# A miniprotein binder for a DUF503 domain

The site on this DUF503 domain-containing protein from Synergistota posed a problem of mixed chemistry. One β-strand offered backbone hydrogen bonds, but its side chains ran from neutral and aromatic to positively and negatively charged. A binder had to pair with that backbone while accommodating each kind of neighbor. All structures and binding effects described here were computed, not measured, and may be mistaken.

Target sequence: MSRDNVPAPCSGLLFVALEITCSRSMKDRRQVVRSLLDRIRRRWNVSAMDIGPDGSWSEVFLAVSAAASGVSMAEERLHAVYSFLVEEEETGEYAIQYHWREVARYDDISHAKDKQTDTKRNFTDAGKPHQE

Starting binder: NSPDEVIFKKKLPDGRRRTLGIPKSLLLTDDKGPKALLILLQFIDNNREFQYFNELIRTRRNAKDPEKREKIKKQIEETYEKAKEIAKERGLLQ

Co-folded model of the target and the binder:
């Protein structure tokens, strides 16, 4: 017997490219990033990470993810995080270069039958090919 | 949302929804505009323009001649307008 009333989980992923203003060292970069991540994690129920690139003083790519019971909940939470980053940009410690976000609903039965059709191409758009 | 951002949205074949936001002022800068434009070209799946522009950026990085750099700046503007028009035709531009 099918369990048609099983809720489908949703997820959201926010990717934000930042440039740290006036960074002179990896330590300067780390201080700005740690402050942002701590404040994001404290205020919202999200996972937030610095995903590189390694070796840059000034380039920062942040990834923020949210699990949700609905697409709107994921979008609203990530929008709030992004709005925080836009507001904090006014302090002059960094400049937002661009951002993207992705929201998905996972319907387990509808998607299980395409074993070889959904290929690896889609996952490579998750934020790596845009990097400099 | 940032006040000068241009927002693009699309829905992938598997149902995922994506949003890209790029400050308009960034697209016009000499140092960061080309990279931001590559991201836009990839977002709208315009492979022909992406490959052409990727090679142009490599050529510009090595160019020291002010006239050549100005010509490339004009090409950046032209490519952005083409990409924006394509995005409008596909319903991606907000």
């Amino acid at each position: 017997m099918s369990r048609d009333n099983v809720p489908a989980p949703c997820s959201g992923l926010l990717f934000v490219a930042l440039e740290i203003t006036c960074s002179r060292s990896m330590k300067d970069r780390r201080q700005v990033v740690r402050s942002l991540l701590d404040r994001i994690r404290r205020r919202w129920n999200v996972s937030a990470m610095d995903i590189g690139p390694d070796g840059s003083w000034s380039e920062v790519f942040l990834a923020v993810s949210a699990a949700a019971s609905g697409v709107s909940m994921a979008e609203e939470r990530l929008h709030a995080v992004y709005s925080f980053l836009v507001e904090e940009e006014e302090t002059g410690e960094y400049a937002i270069q661009y951002h993207w976000r992705e929201v998905a609903r996972y319907d387990d039965i509808s998607h299980a039958k395409d074993k070889q059709t959904d290929t690896k191409r889609n996952f490579t758009d998750a934020g790596k090919p845009h990097q400099e | 949302n940032s006040p000068d951002e241009v927002i693009f949205k699309k829905k992938l074949p598997d149902g995922r929804r994506r949003t890209l936001g790029i400050p308009k002022s960034l697209l016009l800068t000499d140092d960061k505009g080309p990279k931001a434009l590559l991201i836009l070209l990839q977002f709208i799946d315009n492979n022909r323009e992406f490959q052409y522009f990727n090679e142009l950026i490599r050529t510009r990085r090595n160019a020291k001649d002010p006239e050549k750099r100005e010509k490339i700046k004009k090409q950046i503007e032209e490519t952005y307008e083409k990409a924006k028009e394509i995005a409008k035709e596909r319903g991606l531009l907000q």

In the starting model, the binder's second strand lay along the target strand, with binder Arg17, Thr19 and Gly21 making backbone hydrogen bonds to target Val103, Arg101 and His99, respectively. Binder Arg16 and Arg18 formed salt bridges with target Glu102. Each round altered the working design, the best binder found up to that point.

Round 1. E5D, K11R and T19V together left predicted affinity about level. In the binder's first strand, the shorter Asp5 kept a hydrogen bond to target Tyr82 but lost the one to His99, and position 11 still had no steady partner. Val19 preserved threonine's backbone pairing and packing with target Arg101, suggesting that the hydroxyl was dispensable. The changes were not kept.

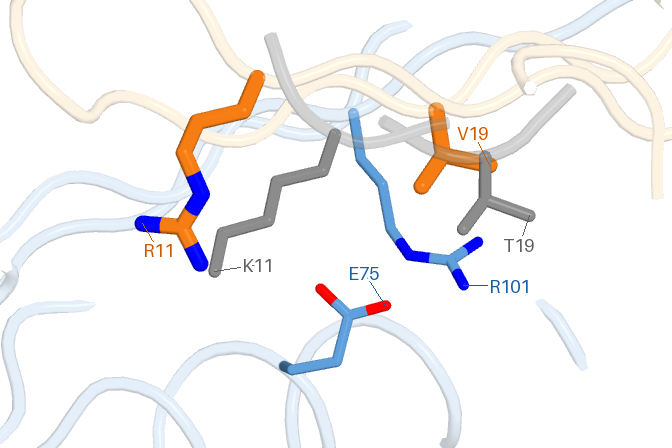
T19V and K11R near target Glu75 and Arg101, with old side chains in gray, new ones in orange and target residues in blue. Throughout, dashed lines are the polar contacts of just the one model drawn; the discussion ignores those that don't recur across predictions.

Round 2. K32P was predicted to make little difference to binding. This binder loop residue gave up its salt bridge with target Glu19 and packed against target Gln97, while binder Arg18 gained contact with target Trp100. The new packing may have offset the lost charge pair. The working design stayed as it was.

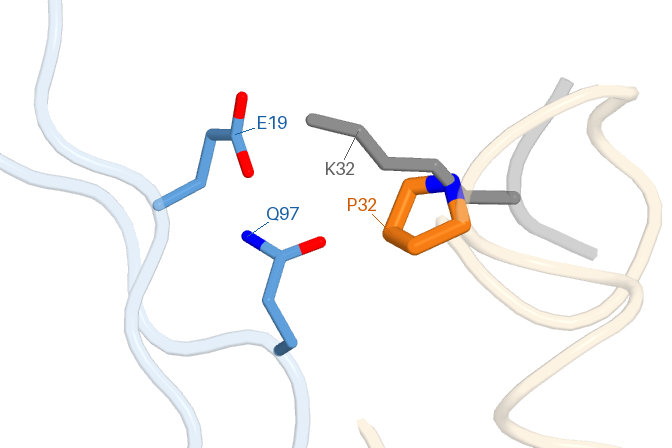
K32P with target Glu19 and Gln97.

Round 3. R16Y with L26A was predicted to destabilize the complex. Binder Arg16 had paired with target Glu102 and rested on Ala104, while Leu26, in the binder's first helix, had covered target Gln97. Tyrosine lacks the charge and alanine the reach, but the variant could not be placed reliably, so neither explanation was confirmed. Both changes were dropped.

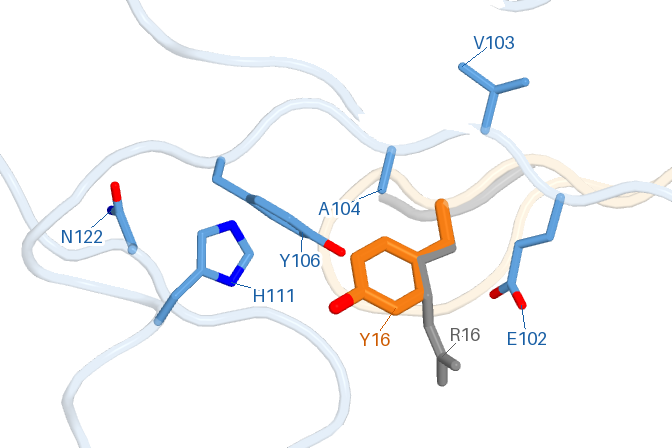
R16Y near target Glu102, Val103 and Ala104.

Round 4. With L12T and Q42K, predicted affinity rose. Neither position, in the binder's first strand and second helix respectively, touched the target steadily before or after, so the contacts did not explain the gain. Both changes entered the working design.

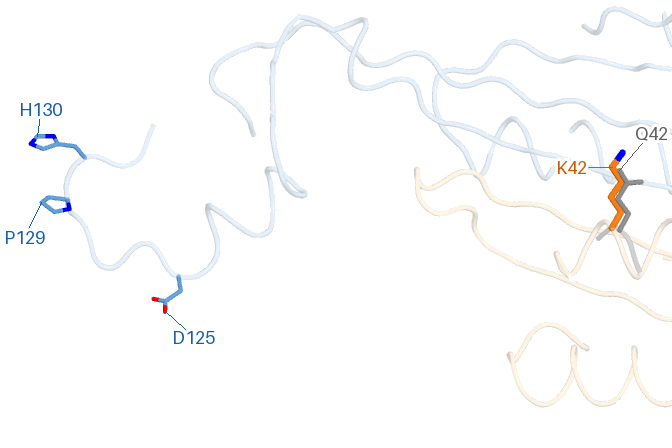
Q42K with target Asp125, Pro129 and His130.

Round 5. R16N, L20K and L26A were predicted to diminish binding sharply, and no trustworthy binding arrangement emerged. Besides shortening the binder side chains that met target Glu102 and Gln97, the set put a charge at binder position 20, where leucine had grazed target His99 and Trp100. Any of these could have contributed, and all were discarded.

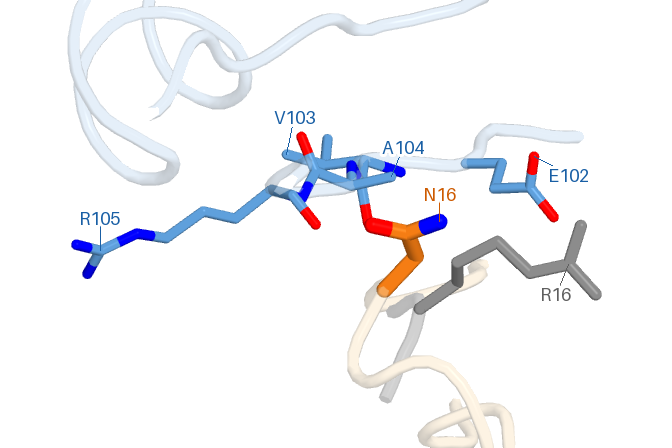
R16N, overlaid on the earlier design's pose, with target Glu102, Val103, Ala104 and Arg105.

Round 6. A36Q alone was predicted to destabilize the complex severely. Ala36, in the binder's second helix, had no steady target contact, and the variant's position on the target was uncertain. A larger, polar side chain may have disturbed the binder's own packing, though the contacts could not show this. Alanine was retained.

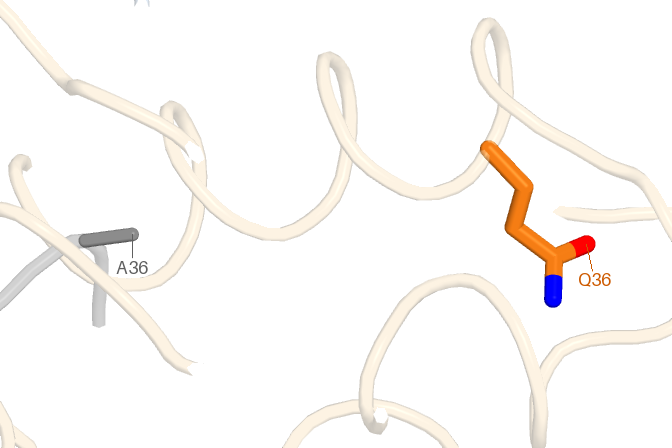
A36Q, overlaid on the earlier design's pose, with no target residue close enough to draw.

Round 7. The variant carrying R16S and L26D was predicted to bind more weakly. Binder Ser16 still touched target Ala104 but no longer reached Glu102, and binder Asp26 only brushed target Ile96 and Gln97. The binder shifted, bringing its Leu20 onto target Tyr98 and its Ile39 onto Trp100. These contacts apparently did not repay the losses, and the pair was set aside.

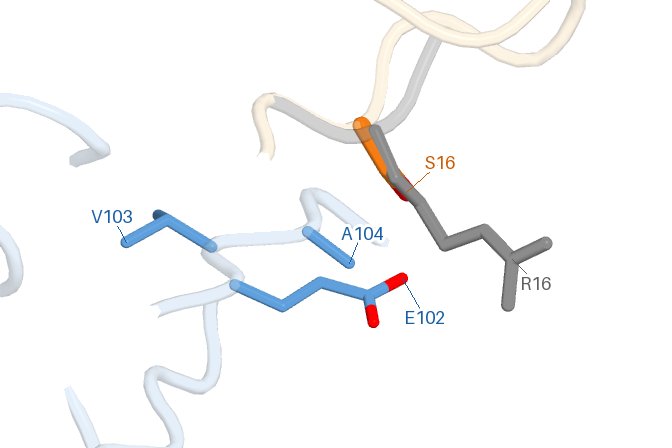
R16S with target Glu102, Val103 and Ala104.

Round 8. Predicted affinity fell steeply with E5Y and F43L. Binder Glu5 had hydrogen-bonded to target Tyr82 and His99, and Phe43, in the binder's second helix, had packed against target Trp100. Leucine offers an indole less flat surface than phenylalanine does, but without a dependable model of the complex, that cost could not be separated from the added bulk at position 5. Neither change was kept.

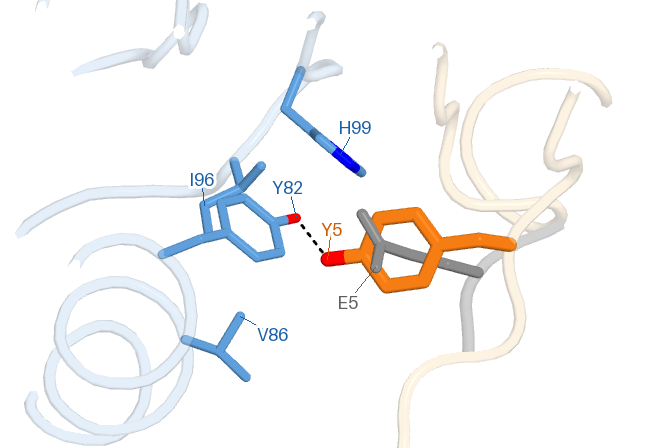
E5Y among target Tyr82, Val86, Ile96 and His99.

Round 9. L26Y, I39W and F43I were predicted to weaken binding greatly. The original binder residues had packed on target Gln97, Tyr98 and Trp100, respectively. The variant had no reliable placement, and its side chains, though still largely hydrophobic, may have been the wrong shapes for this surface. The working design was unchanged.

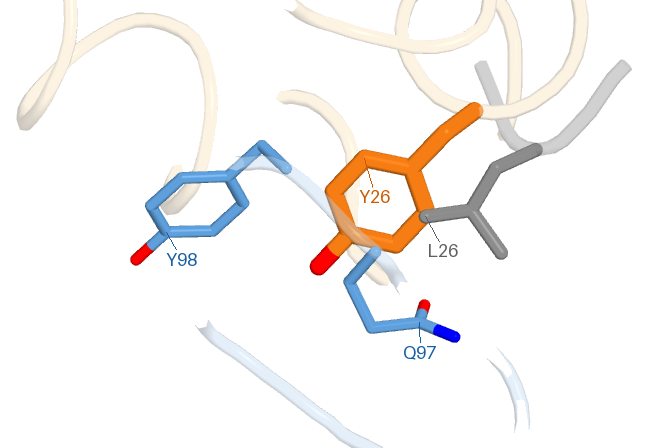
L26Y with target Gln97 and Tyr98.

Round 10. E5V, I7V and T19E were predicted to boost binding. Binder Val5 surrendered the hydrogen bonds to target Tyr82 and His99, and Val7 lost a faint contact with His99. Binder Glu19 kept the backbone pairing with target Arg101 while adding a salt bridge to it and a hydrogen bond to His99. As the binder shifted, its Arg17 also paired with target Glu75. Better charge matching was a plausible cause, although this round isolated no single change. All three were carried forward.

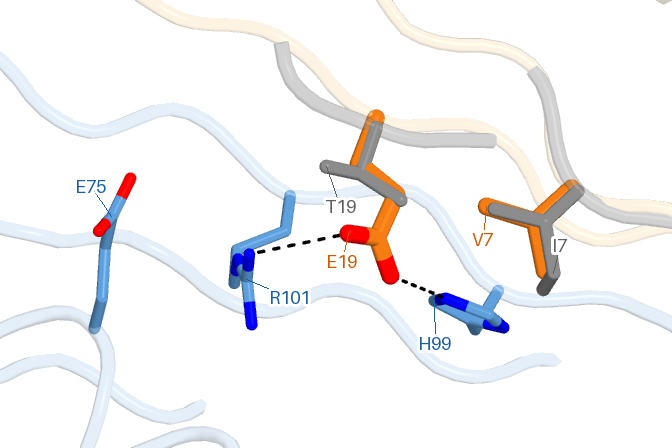
T19E and I7V with target Glu75, His99 and Arg101.

Round 11. R17N, L26F and K32H were predicted to destabilize the complex markedly. Binder Asn17 kept the backbone bond to target Val103 but lost arginine's salt bridge with Glu75 and its packing on Val71. Binder His32 scarcely reached target Glu19 and Gln97, both of which lysine had engaged. In the shifted complex, binder Phe26 extended its packing to target Tyr98 and binder Lys35 paired with target Glu59, apparently without compensating. The set was dropped.

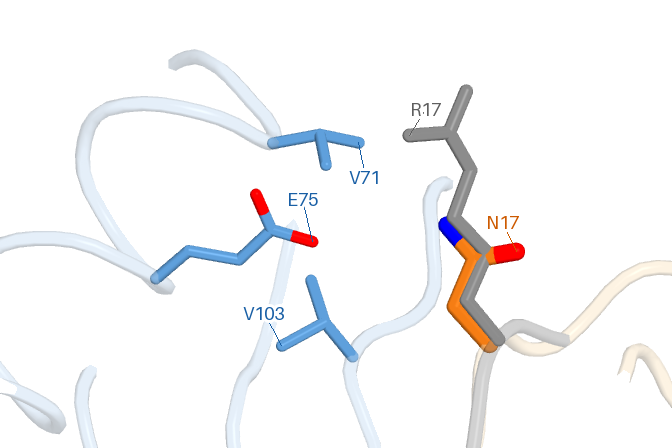
R17N with target Val71, Glu75 and Val103, the old binder overlaid on the new pose.

Round 12. E19T with L38K lowered predicted affinity. Threonine at binder position 19 maintained backbone pairing and packing with target Arg101 but lost the salt bridge and the hydrogen bond to His99. Position 38, in the binder's second helix, had no steady target contact in either form, making the lost carboxylate the likelier cause. Neither change was adopted.

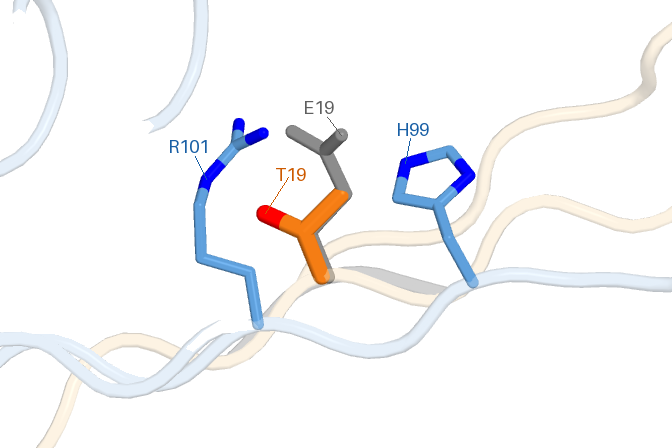
E19T with target His99 and Arg101.

Round 13. E19S by itself was predicted to diminish binding. The binder shifted, and its Ser19 held only the backbone link to target Arg101, losing the packing, the salt bridge and the bond to target His99. This single change supported the inference that glutamate's reach and charge mattered here. Glutamate stayed.

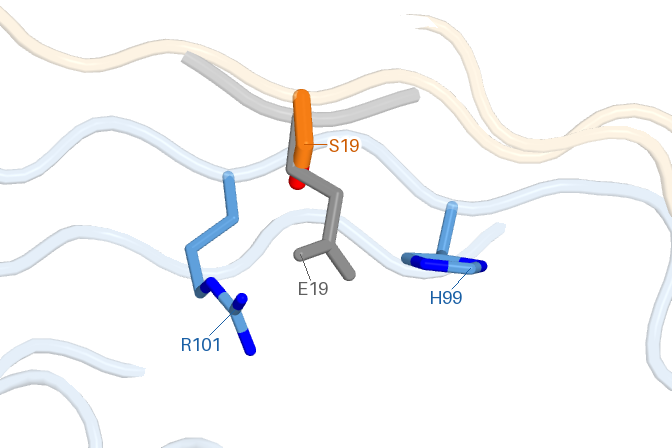
E19S with target His99 and Arg101.

Round 14. L20Q, P23K and F43N brought a large fall in predicted affinity. Binder Pro23 had rested on target Gln97, and binder Phe43 on target Trp100, which Leu20 had touched lightly. Making all three polar probably spoiled this packing, although no credible complex was obtained to show how. The changes were discarded.

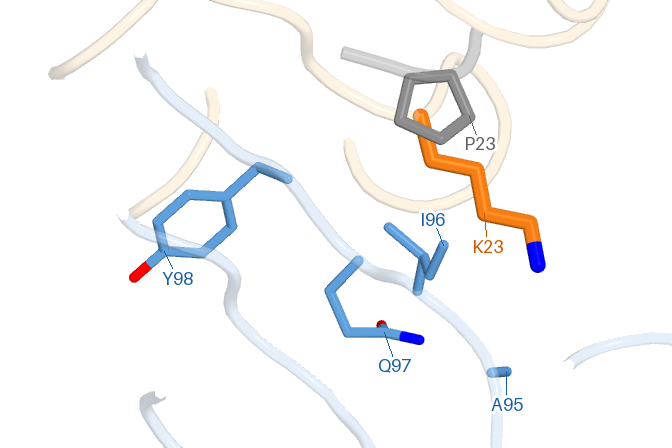
P23K near target Ala95, Ile96, Gln97 and Tyr98.

Round 15. With K32Y, the binder was predicted to bind much more weakly. Its Tyr32 packed on target Glu19 and Gln97, but the salt bridge to Glu19 became a neutral hydrogen bond and the hydrogen bond to Gln97 vanished. The binder shifted, its Lys35 meeting target Glu59 and its Ile39 meeting Trp100. Since proline had been tolerated in the starting design, charge loss alone was an incomplete explanation; the bulky ring may have displaced the binder. Lysine was retained.

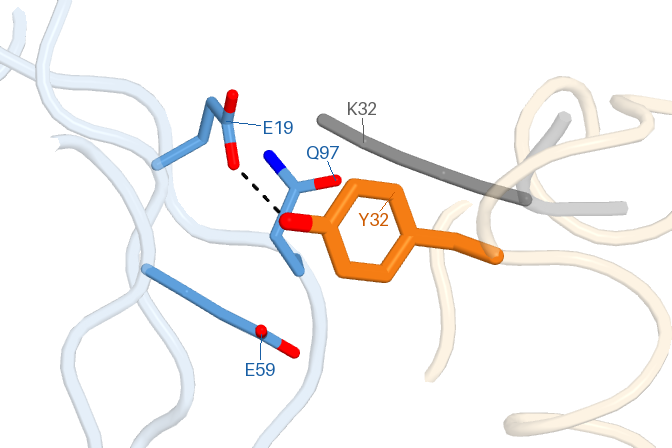
K32Y with target Glu19, Glu59 and Gln97.

Round 16. L92Y was predicted to stabilize the complex. This loop position near the binder's C-terminus made no steady target contact as leucine or tyrosine, leaving the gain unexplained by the interface. Tyr92 joined the working design.

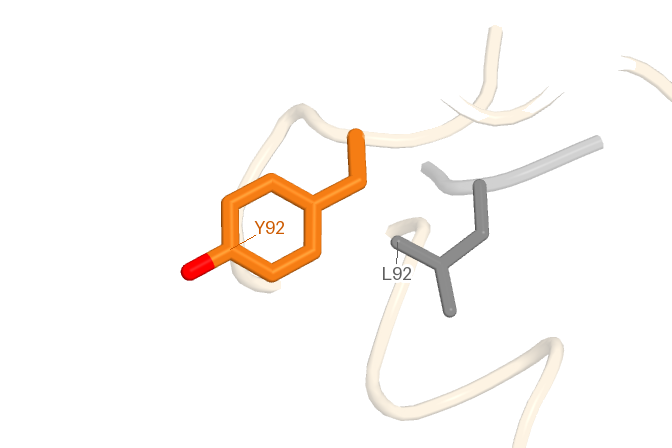
L92Y, with no target residue close enough to draw.

Round 17. K11I, A36Q and K73Q were predicted to diminish binding greatly, and the variant could not be positioned with confidence. None of these binder residues, in the first strand and the second and fourth helices, had steadily touched the target. A36Q had produced a similar result alone and may have been sufficient here. All were dropped.

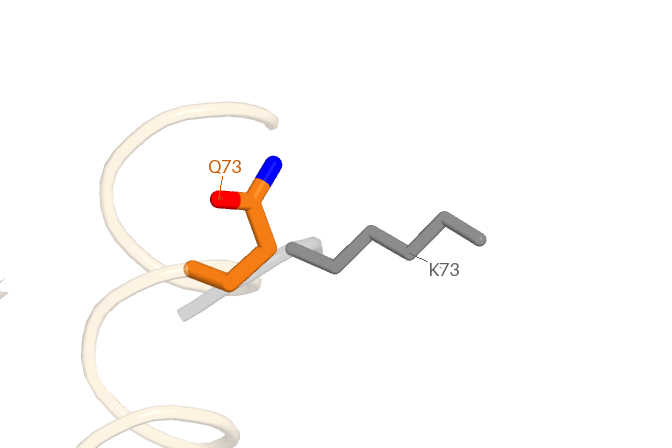
K73Q, overlaid on the earlier design's pose, with no target residue close enough to draw.

Round 18. Predicted affinity fell with R16F, K35M and R48N. Binder Phe16 packed on target Glu102 and Ala104 but could form no salt bridge. Binder Met35 settled against target Tyr98, which lysine had only skimmed, and position 48 stayed out of steady contact. On target Trp100, binder Ile39 gained packing while Leu20 lost it. The added hydrophobic contact seemingly did not cover the losses, and the changes were not kept.

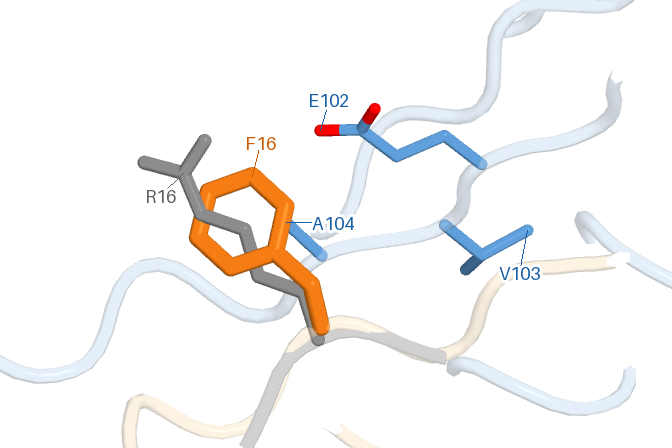
R16F with target Glu102, Val103 and Ala104.

The best design overall was that of round 16, carrying E5V, I7V, L12T, T19E, Q42K and L92Y. It was predicted to bind far more tightly than the starting binder, with a confidently modelled interface.

Final binder: NSPDVVVFKKKTPDGRRRELGIPKSLLLTDDKGPKALLILLKFIDNNREFQYFNELIRTRRNAKDPEKREKIKKQIEETYEKAKEIAKERGYLQ

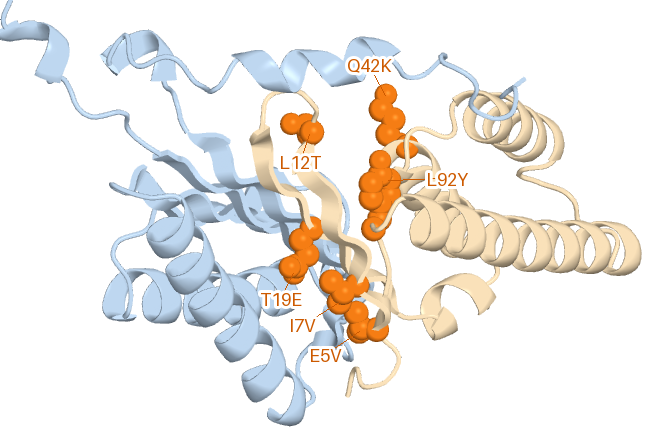
The final complex, with the target in pale blue, the binder in pale orange and side chains that differ from the start as orange spheres.

For this target, the predictions favor a binder strand whose positions 17, 19 and 21 pair with the backbone of target Val103, Arg101 and His99, and whose side chains complement the surrounding charges. That means arginines at binder positions 16 and 18 for target Glu102, arginine at 17 for Glu75, and glutamate at 19 for Arg101 and His99. Beside the strand, they favor well-fitted nonpolar residues: binder Pro23 and Leu26 on target Gln97, Ile39 on Tyr98, and Leu20 and Phe43 on Trp100. Lysine at binder position 32 suits target Glu19 and Gln97, though proline was tolerated early on.

The predictions argue most directly against serine at binder position 19, tyrosine at 32 and glutamine at 36, each tested alone. Replacing Arg16, Arg17 or the nonpolar packing residues also looks unfavorable, but that evidence came only from combined changes.